User: The target is a bacterial polymerase beta nucleotidyltransferase domain-containing protein.

Target sequence: MNSVQNEPLLILEKLKKLNLYKVILFGSFAYGQPDKDSDVDLIVITDDTYFPKNYQEKSDLYLKVSDKLTDMAGKIPIDLIVYTKSMYEQFVQAGSLFSREISENGVVLYEKDHEGMAGQSQ

Starting minibinder: QEAERIRRQLRRLKRKMKFLARQIAKAFEKNPDDPPEARLAAQDYIYRFDNLAIEYDSLARKLRELEQ

This is the structural model for those sequences.
């Protein structure tokens, strides 16, 4: 059928020009049955090695990604979480319930320099 | 109607932020016996809340510009 999972792939196309480390789909689009009101839940990890020190730096990091999705956000509900690579590594190492949920059930839509992806470096 | 679309997005963000705020409160309440685990759970919820708050502030600003 059909247009299954079109929305996450369309969103990934909008993000191509960013310097990304990984994009992970979670929530109902990854492991549930999404309906017309379901959010596309995404974790976008930039290929940066810093930790934001204040609200302005957090805002700059978040908006760098969310600004690419402005057109899509009006059409598709998106729930976006943005990490730098450094933040993501710390998130995984901490082993929280959420980090384990992402590691076990998340769908990796993009990963920089990984052989498991069908030539995503193009 | 761009303004109405933004209002819907703001309502959705507010609902998600309220949910996360409740999870943060629960994490601090449930985990006096395990402070590191409570802090880990709360940190994840707080960061997600912060991202949504940034989106909310950005959209609210856009809505004000559209309406006057």
């Amino acid at each position: 059928m059909n247009s299954v999972q079109n929305e996450p792939l369309l969103i990934l196309e909008k993000l191509k020009k960013l310097n990304l480390y990984k994009v992970i789909l979670f929530g109902s689009f990854a492991y549930g049955q999404p309906d017309k009101d379901s959010d596309v839940d995404l974790i976008v990890i930039t290929d940066d090695t810093y930790f934001p020190k204040n609200y302005q730096e957090k805002s700059d990091l978040y908006l760098k990604v969310s600004d690419k999705l402005t057109d899509m956000a009006g059409k598709i509900p998106i729930d976006l979480i943005v990490y730098t690579k450094s933040m993501y590594e710390q998130f995984v190492q901490a082993g929280s319930l959420f980090s384990r949920e992402i590691s076990e059930n998340g769908v990796v839509l993009y990963e920089k320099d990984h052989e498991g992806m069908a030539g995503q470096s193009q | 109607q761009e303004a109405e679309r933004i209002r819907r997005q703001l309502r959705r963000l507010k609902r998600k932020m309220k949910f996360l705020a409740r999870q943060i409160a629960k994490a601090f309440e449930k985990n006096p016996d395990d402070p590191p685990e409570a802090r880990l759970a709360a940190q994840d919820y707080i960061y997600r809340f912060d991202n949504l708050a940034i989106e909310y502030d950005s959209l609210a600003r856009k809505l004000r510009e559209l309406e006057q």

Everything said here about structures and binding comes from computational prediction, not measurement. What does Q9V+R12P+K16R+D44N do to the binder?

Reply: Predicted affinity decreases sharply. In the starting binder, Arg12 and Lys16 form salt bridges with target Asp39, while Gln9 and Asp44 donate or accept hydrogen bonds. The mutant cannot be placed reliably, so its contacts are unknown. Proline may disrupt the first helix, though the other edits could contribute.

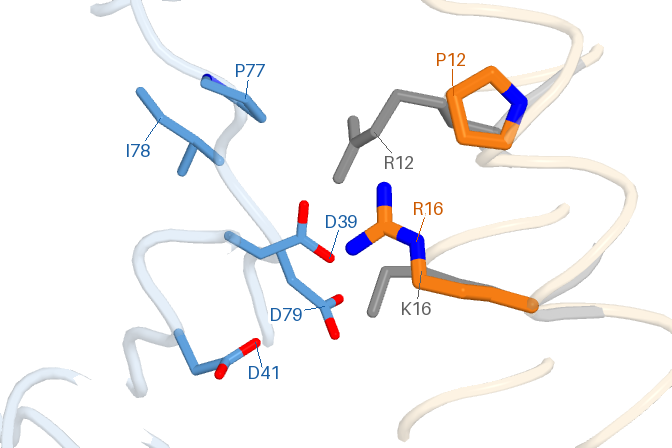
K16R and R12P laid onto the starting pose near target Asp39, Pro77 and Asp79, with old side chains gray, new ones orange and target residues blue. These views use one predicted model apiece and draw its polar contacts as dashes; the text counts only contacts that most of the models share.

User: What about R5L+R12Y+I54F+K62M?

Reply: Predicted affinity decreases. Binder Tyr12 replaces the salt bridge to target Asp39 with a hydrogen bond. Binder Phe54 meets the same target helix residues as isoleucine did, but nearby Asp50 loses its salt bridge to target Lys58. Weaker charge pairing may be the cost.

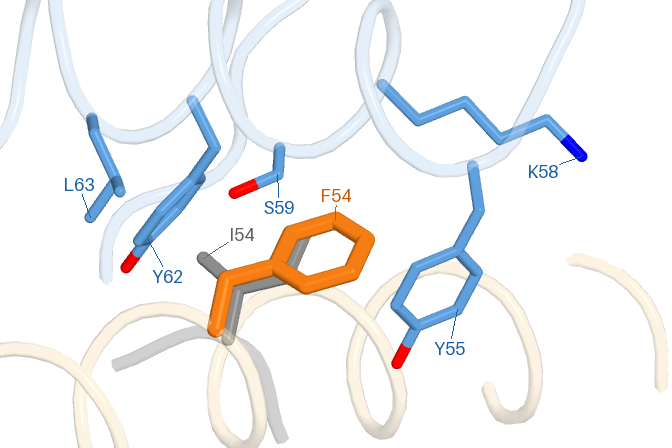
I54F beside target Tyr55, Lys58 and Tyr62.

User: How does R12Q+E55A+D57Y fare?

Reply: This mutant decreases predicted affinity. Binder Gln12 still rests against target Pro77 but has no charge to pair with Asp39. Binder Ala55 and Tyr57 give up hydrogen bonds to target Tyr62 and Tyr55, respectively. Together, these losses may outweigh a new salt bridge from binder Arg48 to target Asp79.

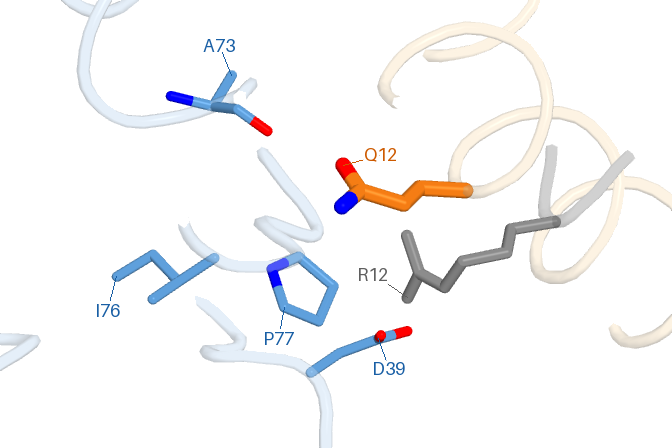
R12Q near target Asp39 and Pro77.

User: And Y47L+R48F+N51S?

Reply: There is a large decrease in predicted affinity. Binder Tyr47 and Asn51 both hydrogen-bond to the backbone of target Val82, in a strand. Leucine has no polar side-chain group and serine is probably too short, so both bonds disappear. Binder Phe48 lies against target Phe26, Ile81 and Phe98, apparently without compensating.

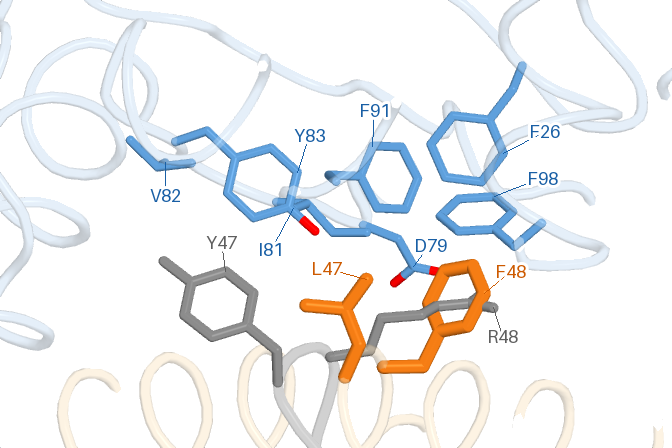
Y47L and R48F among target Ile81, Val82, Tyr83 and Phe98.

User: What happens with R12K+E37D+D57E?

Reply: Predicted affinity is essentially unchanged, so the starting design remains the parent sequence. Each edit preserves charge. Binder Lys12 keeps the salt bridge to target Asp39, and binder Glu57 keeps the hydrogen bond to target Tyr55. Binder position 37 has little contact to lose.

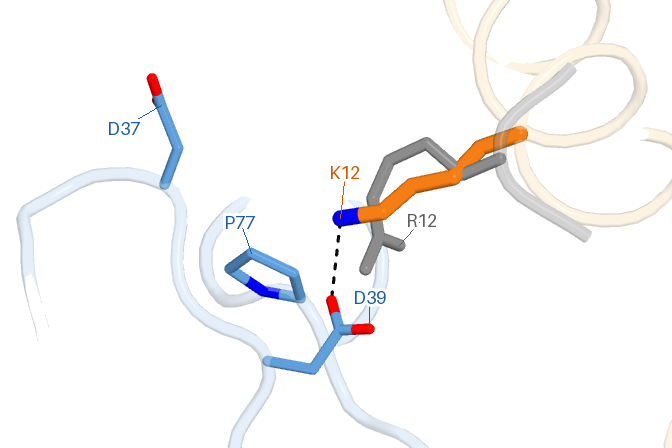
R12K near target Asp37, Asp39 and Pro77.

User: What does L40T+N51L+D57Y do?

Reply: It decreases predicted affinity. Binder Leu51 sits against target Tyr62 and Ile81, but its side chain cannot hydrogen-bond to the Val82 backbone. Binder Thr40 loses contact with target Ala94, and binder Tyr57 loses the bond to target Tyr55. Any of these could matter.

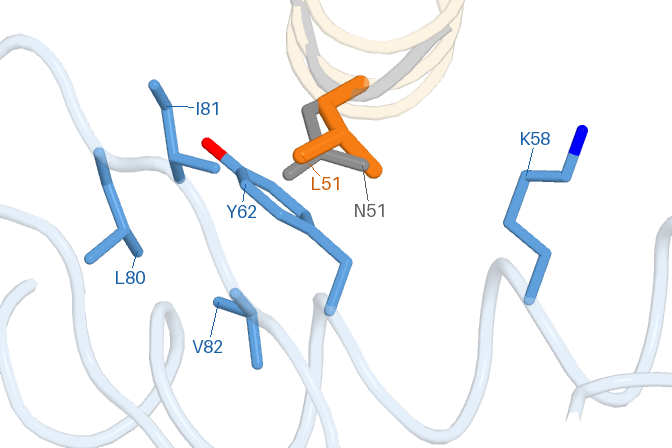
N51L beside target Tyr62, Ile81 and Val82.

User: How about D50E+N51Q+E55L+K62R?

Reply: Predicted affinity increases, and this mutant becomes the parent sequence. Binder Glu50 keeps the salt bridge to target Lys58 and now packs against it too. Binder Gln51 likewise adds packing to its hydrogen bond with target Val82. Binder Leu55 retains nonpolar contact with target Tyr62, while binder Arg62 makes no lasting contact. Elsewhere, binder Arg48 pairs with target Asp79. The longer side chains at 50 and 51 may improve the fit while preserving polar bonds, but no edit is tested alone.

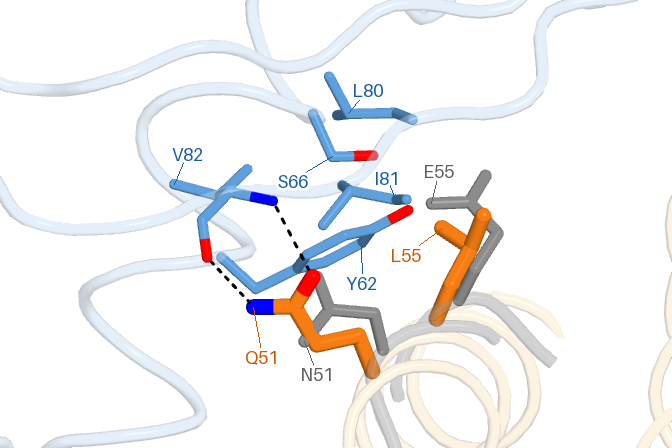
N51Q and E55L near target Tyr62 and Val82.

User: What does L40F+Q43K+D57E do to that parent sequence?

Reply: Predicted affinity holds about level, and the edits are not kept. Binder Phe40 largely loses leucine's contacts with target Ala94 and Ser96, while binder Glu57 gains a hydrogen bond to target Tyr55. Binder position 43 has no stable contact either way. The changes may be minor or may cancel.

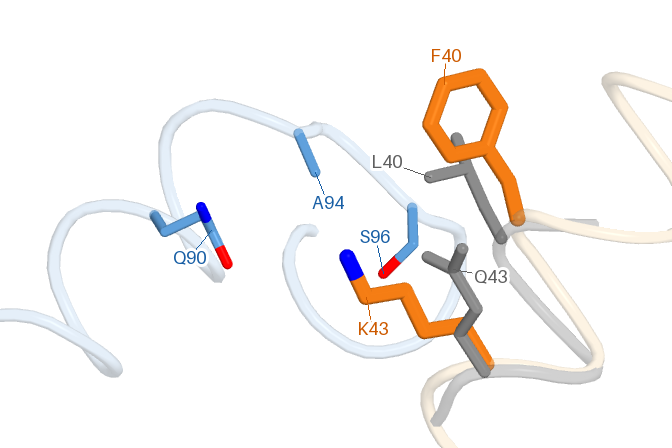
L40F and Q43K near target Gln90, Ala94 and Ser96.

User: And R5M+L40F+D44E?

Reply: Here predicted affinity decreases. Binder Met5 stays against target Gly74 but loses arginine's hydrogen bond to the target Thr70 backbone. Binder Phe40 only grazes target Ala94. Binder Glu44 preserves aspartate's contacts with target Phe91, Ser96 and Phe98, so the visible losses lie at 5 and 40, although a cost at 44 remains possible.

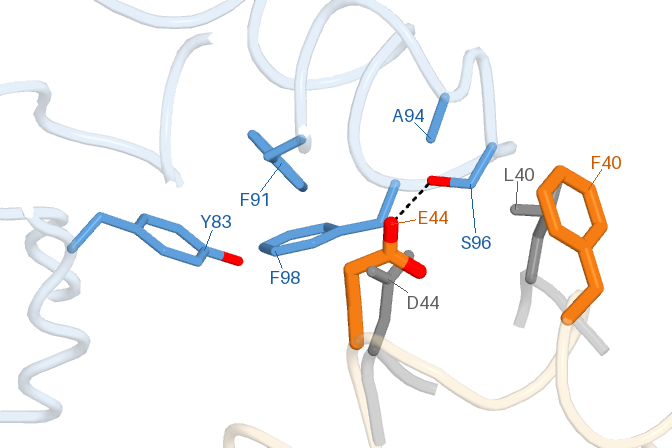
D44E and L40F beside target Phe91, Ala94, Ser96 and Phe98.

User: What comes of K16R+L40I+L52F+L55V?

Reply: Predicted affinity decreases steeply, and the contacts do not explain why. Binder Arg16 keeps the salt bridges to target Asp39 and Asp79, and binder Val55 still meets target Tyr62. Binder Ile40 loses target Ala94, while binder Phe52 comes up against target Asp79.

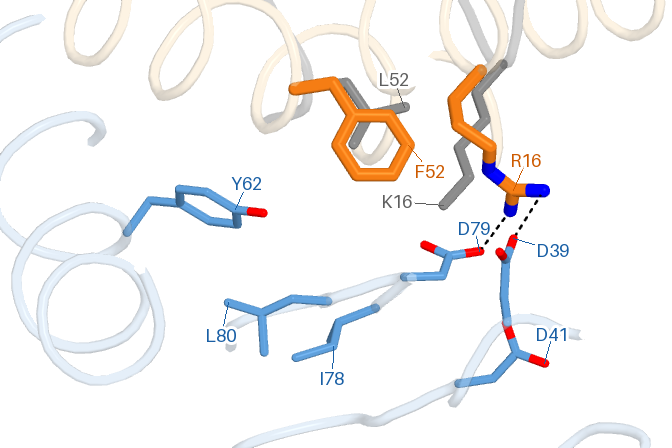
K16R and L52F near target Asp39, Tyr62 and Asp79.

User: What about L20F+L40F+Y47F?

Reply: This mutant increases predicted affinity, so all three edits enter the parent sequence. Binder Phe47 loses the hydroxyl that bonds to target Val82, yet its ring stays against target Ile81, Tyr83 and Met87. That suggests the bond is dispensable here. Binder Phe20 has no lasting target contact and Phe40 only brushes target Ala94, leaving the gain itself unexplained.

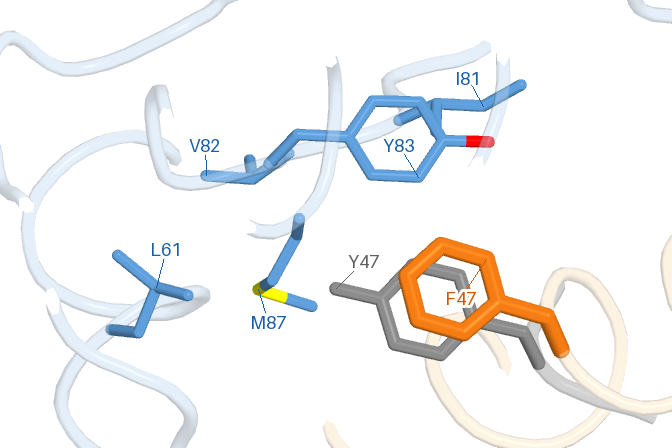
Y47F among target Ile81, Val82, Tyr83 and Met87.

User: How does F47M+R48N+A53R+I54T compare?

Reply: A large decrease in predicted affinity follows, with no dependable pose. In the parent sequence, Arg48 lies against target Phe26, Ile81 and Phe98 and pairs with Asp79, while binder Ile54 nestles against the target helix from Tyr55 to Leu63. Smaller polar replacements, together with loss of the ring at 47, plausibly remove much of the central packing.

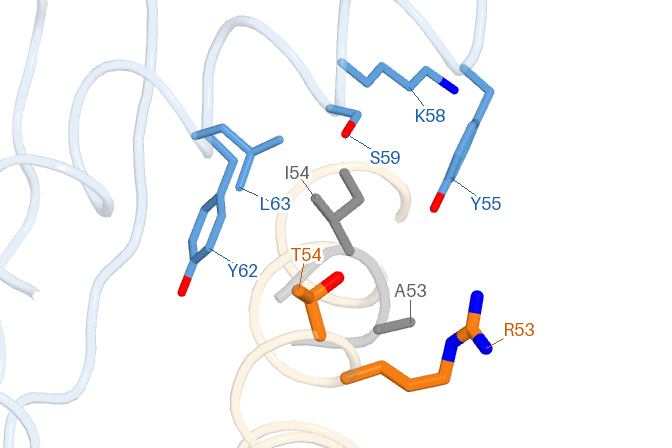
I54T and A53R near target Tyr55, Lys58 and Tyr62.

User: And D44E+R48I+I54V+D57E?

Reply: Predicted affinity decreases greatly, and the binder shifts. Its Ile48 cannot form the salt bridge to target Asp79, and its smaller Val54 reaches only Tyr62 on the target helix. Binder Glu44 keeps target Phe91 but loses Ser96 and Phe98. Several anchors seem to loosen together.

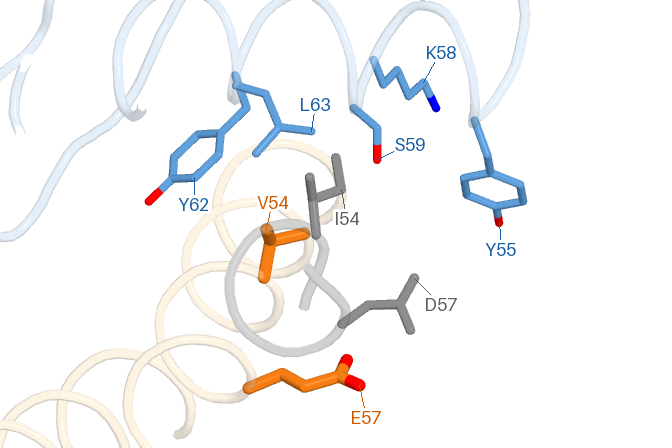
I54V and D57E beside target Tyr55, Ser59 and Tyr62.

User: What is the effect of R12Y+K16R+Q51L+A53Q?

Reply: It sharply decreases predicted affinity, and the binder adopts a different pose. Its Leu51 touches target Ile81 but loses glutamine's contact with target Tyr62 and bond to Val82. Binder Tyr12 bonds to the target Ile78 backbone, and binder Arg16 pairs with target Asp39 and Asp79. Losing the amide at 51 may help unseat the original arrangement.

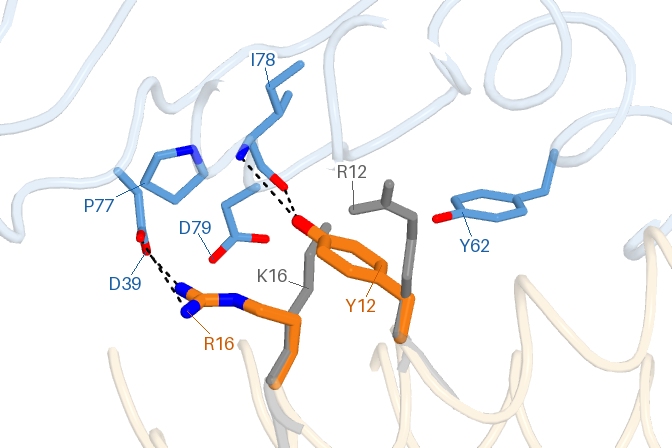
R12Y and K16R near target Asp39, Ile78 and Asp79, with the old binder laid onto the new pose.

User: What happens with F40H+I54L+D57F?

Reply: Predicted affinity decreases by a wide margin. Binder Leu54 keeps target Ser59 and Tyr62 but loses Tyr55, Lys58 and Leu63. Leucine matches isoleucine in size, so branching may matter. Binder His40 and Phe57 find no stable partners, and binder Asp44 and Arg48 both lose target Phe98.

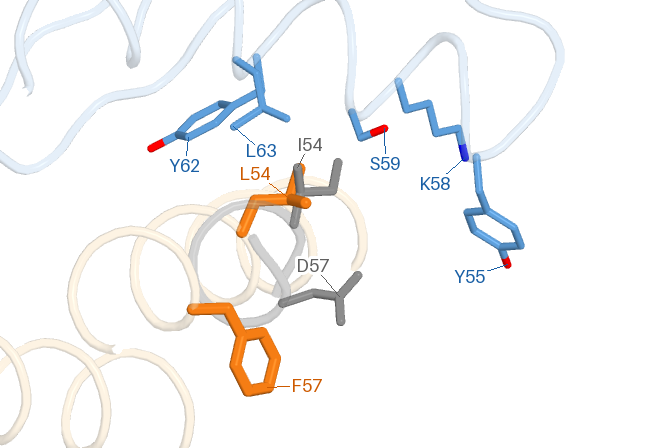
I54L and D57F near target Tyr55, Ser59 and Tyr62.

User: How about R48A+L52P+L55T?

Reply: The result is a steep decrease in predicted affinity, without a reliable pose. Alanine is too short to reproduce binder Arg48's packing and lacks its charge, and threonine offers target Tyr62 less nonpolar surface than leucine. Proline probably also distorts the binder's second helix.

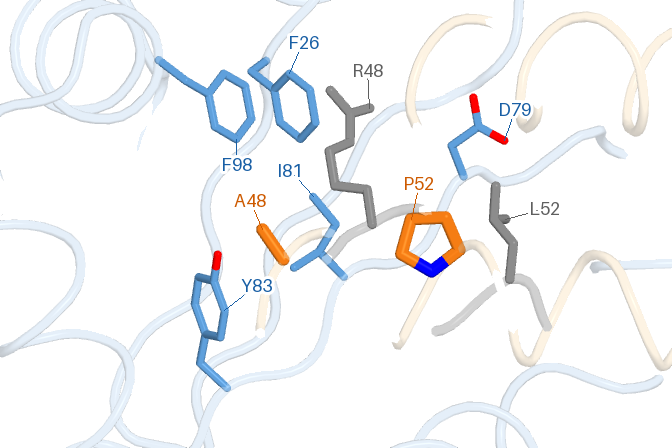
R48A and L52P near target Asp79, Ile81 and Phe98.

User: Which design comes out best, and what does this target want?

Reply: The highest predicted affinity belongs to the design carrying D50E+N51Q+E55L+K62R and L20F+L40F+Y47F, whose interface is modelled with confidence.

Its sequence: QEAERIRRQLRRLKRKMKFFARQIAKAFEKNPDDPPEARFAAQDYIFRFEQLAILYDSLARRLRELEQ

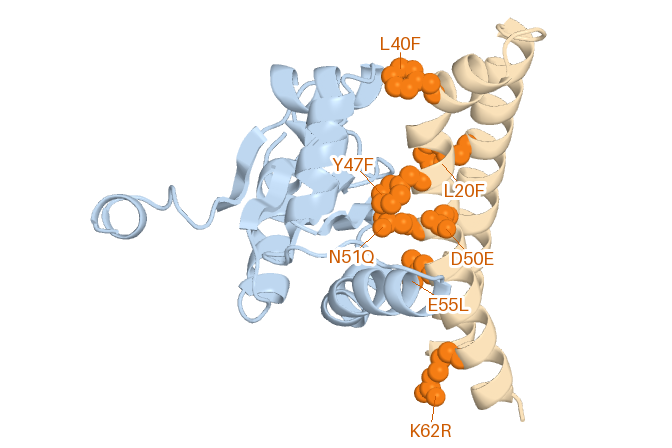
The whole final complex, with the target pale blue, the binder pale orange and side chains that differ from the start as orange spheres.

Because the edits come in groups, preferences at single positions are inferences. The predictions favor an interface centered on the binder's second helix. There, an aromatic ring at 47 covers target Ile81, Tyr83 and Met87. Arginine at 48 offers both a long stem for target Phe98 and a charge for target Asp79. An amide at 51, glutamine in the best design, bonds to the target Val82 backbone, and isoleucine at 54 fits the target helix.

Around that center, they favor binder Asp44 beside target Ser96, an acid at 50 for target Lys58, and leucine at 55 against target Tyr62. On the binder's first helix, they favor a positive residue at 12 and lysine at 16, near target Asp39. Binder position 40 tolerates phenylalanine despite little contact.

The predictions argue against proline in either helix, losing the amide at 51, and replacing binder Arg48 or Ile54. Even the conservative edits K16R, D44E, I54V and I54L appear only in mutants whose predicted affinity decreases.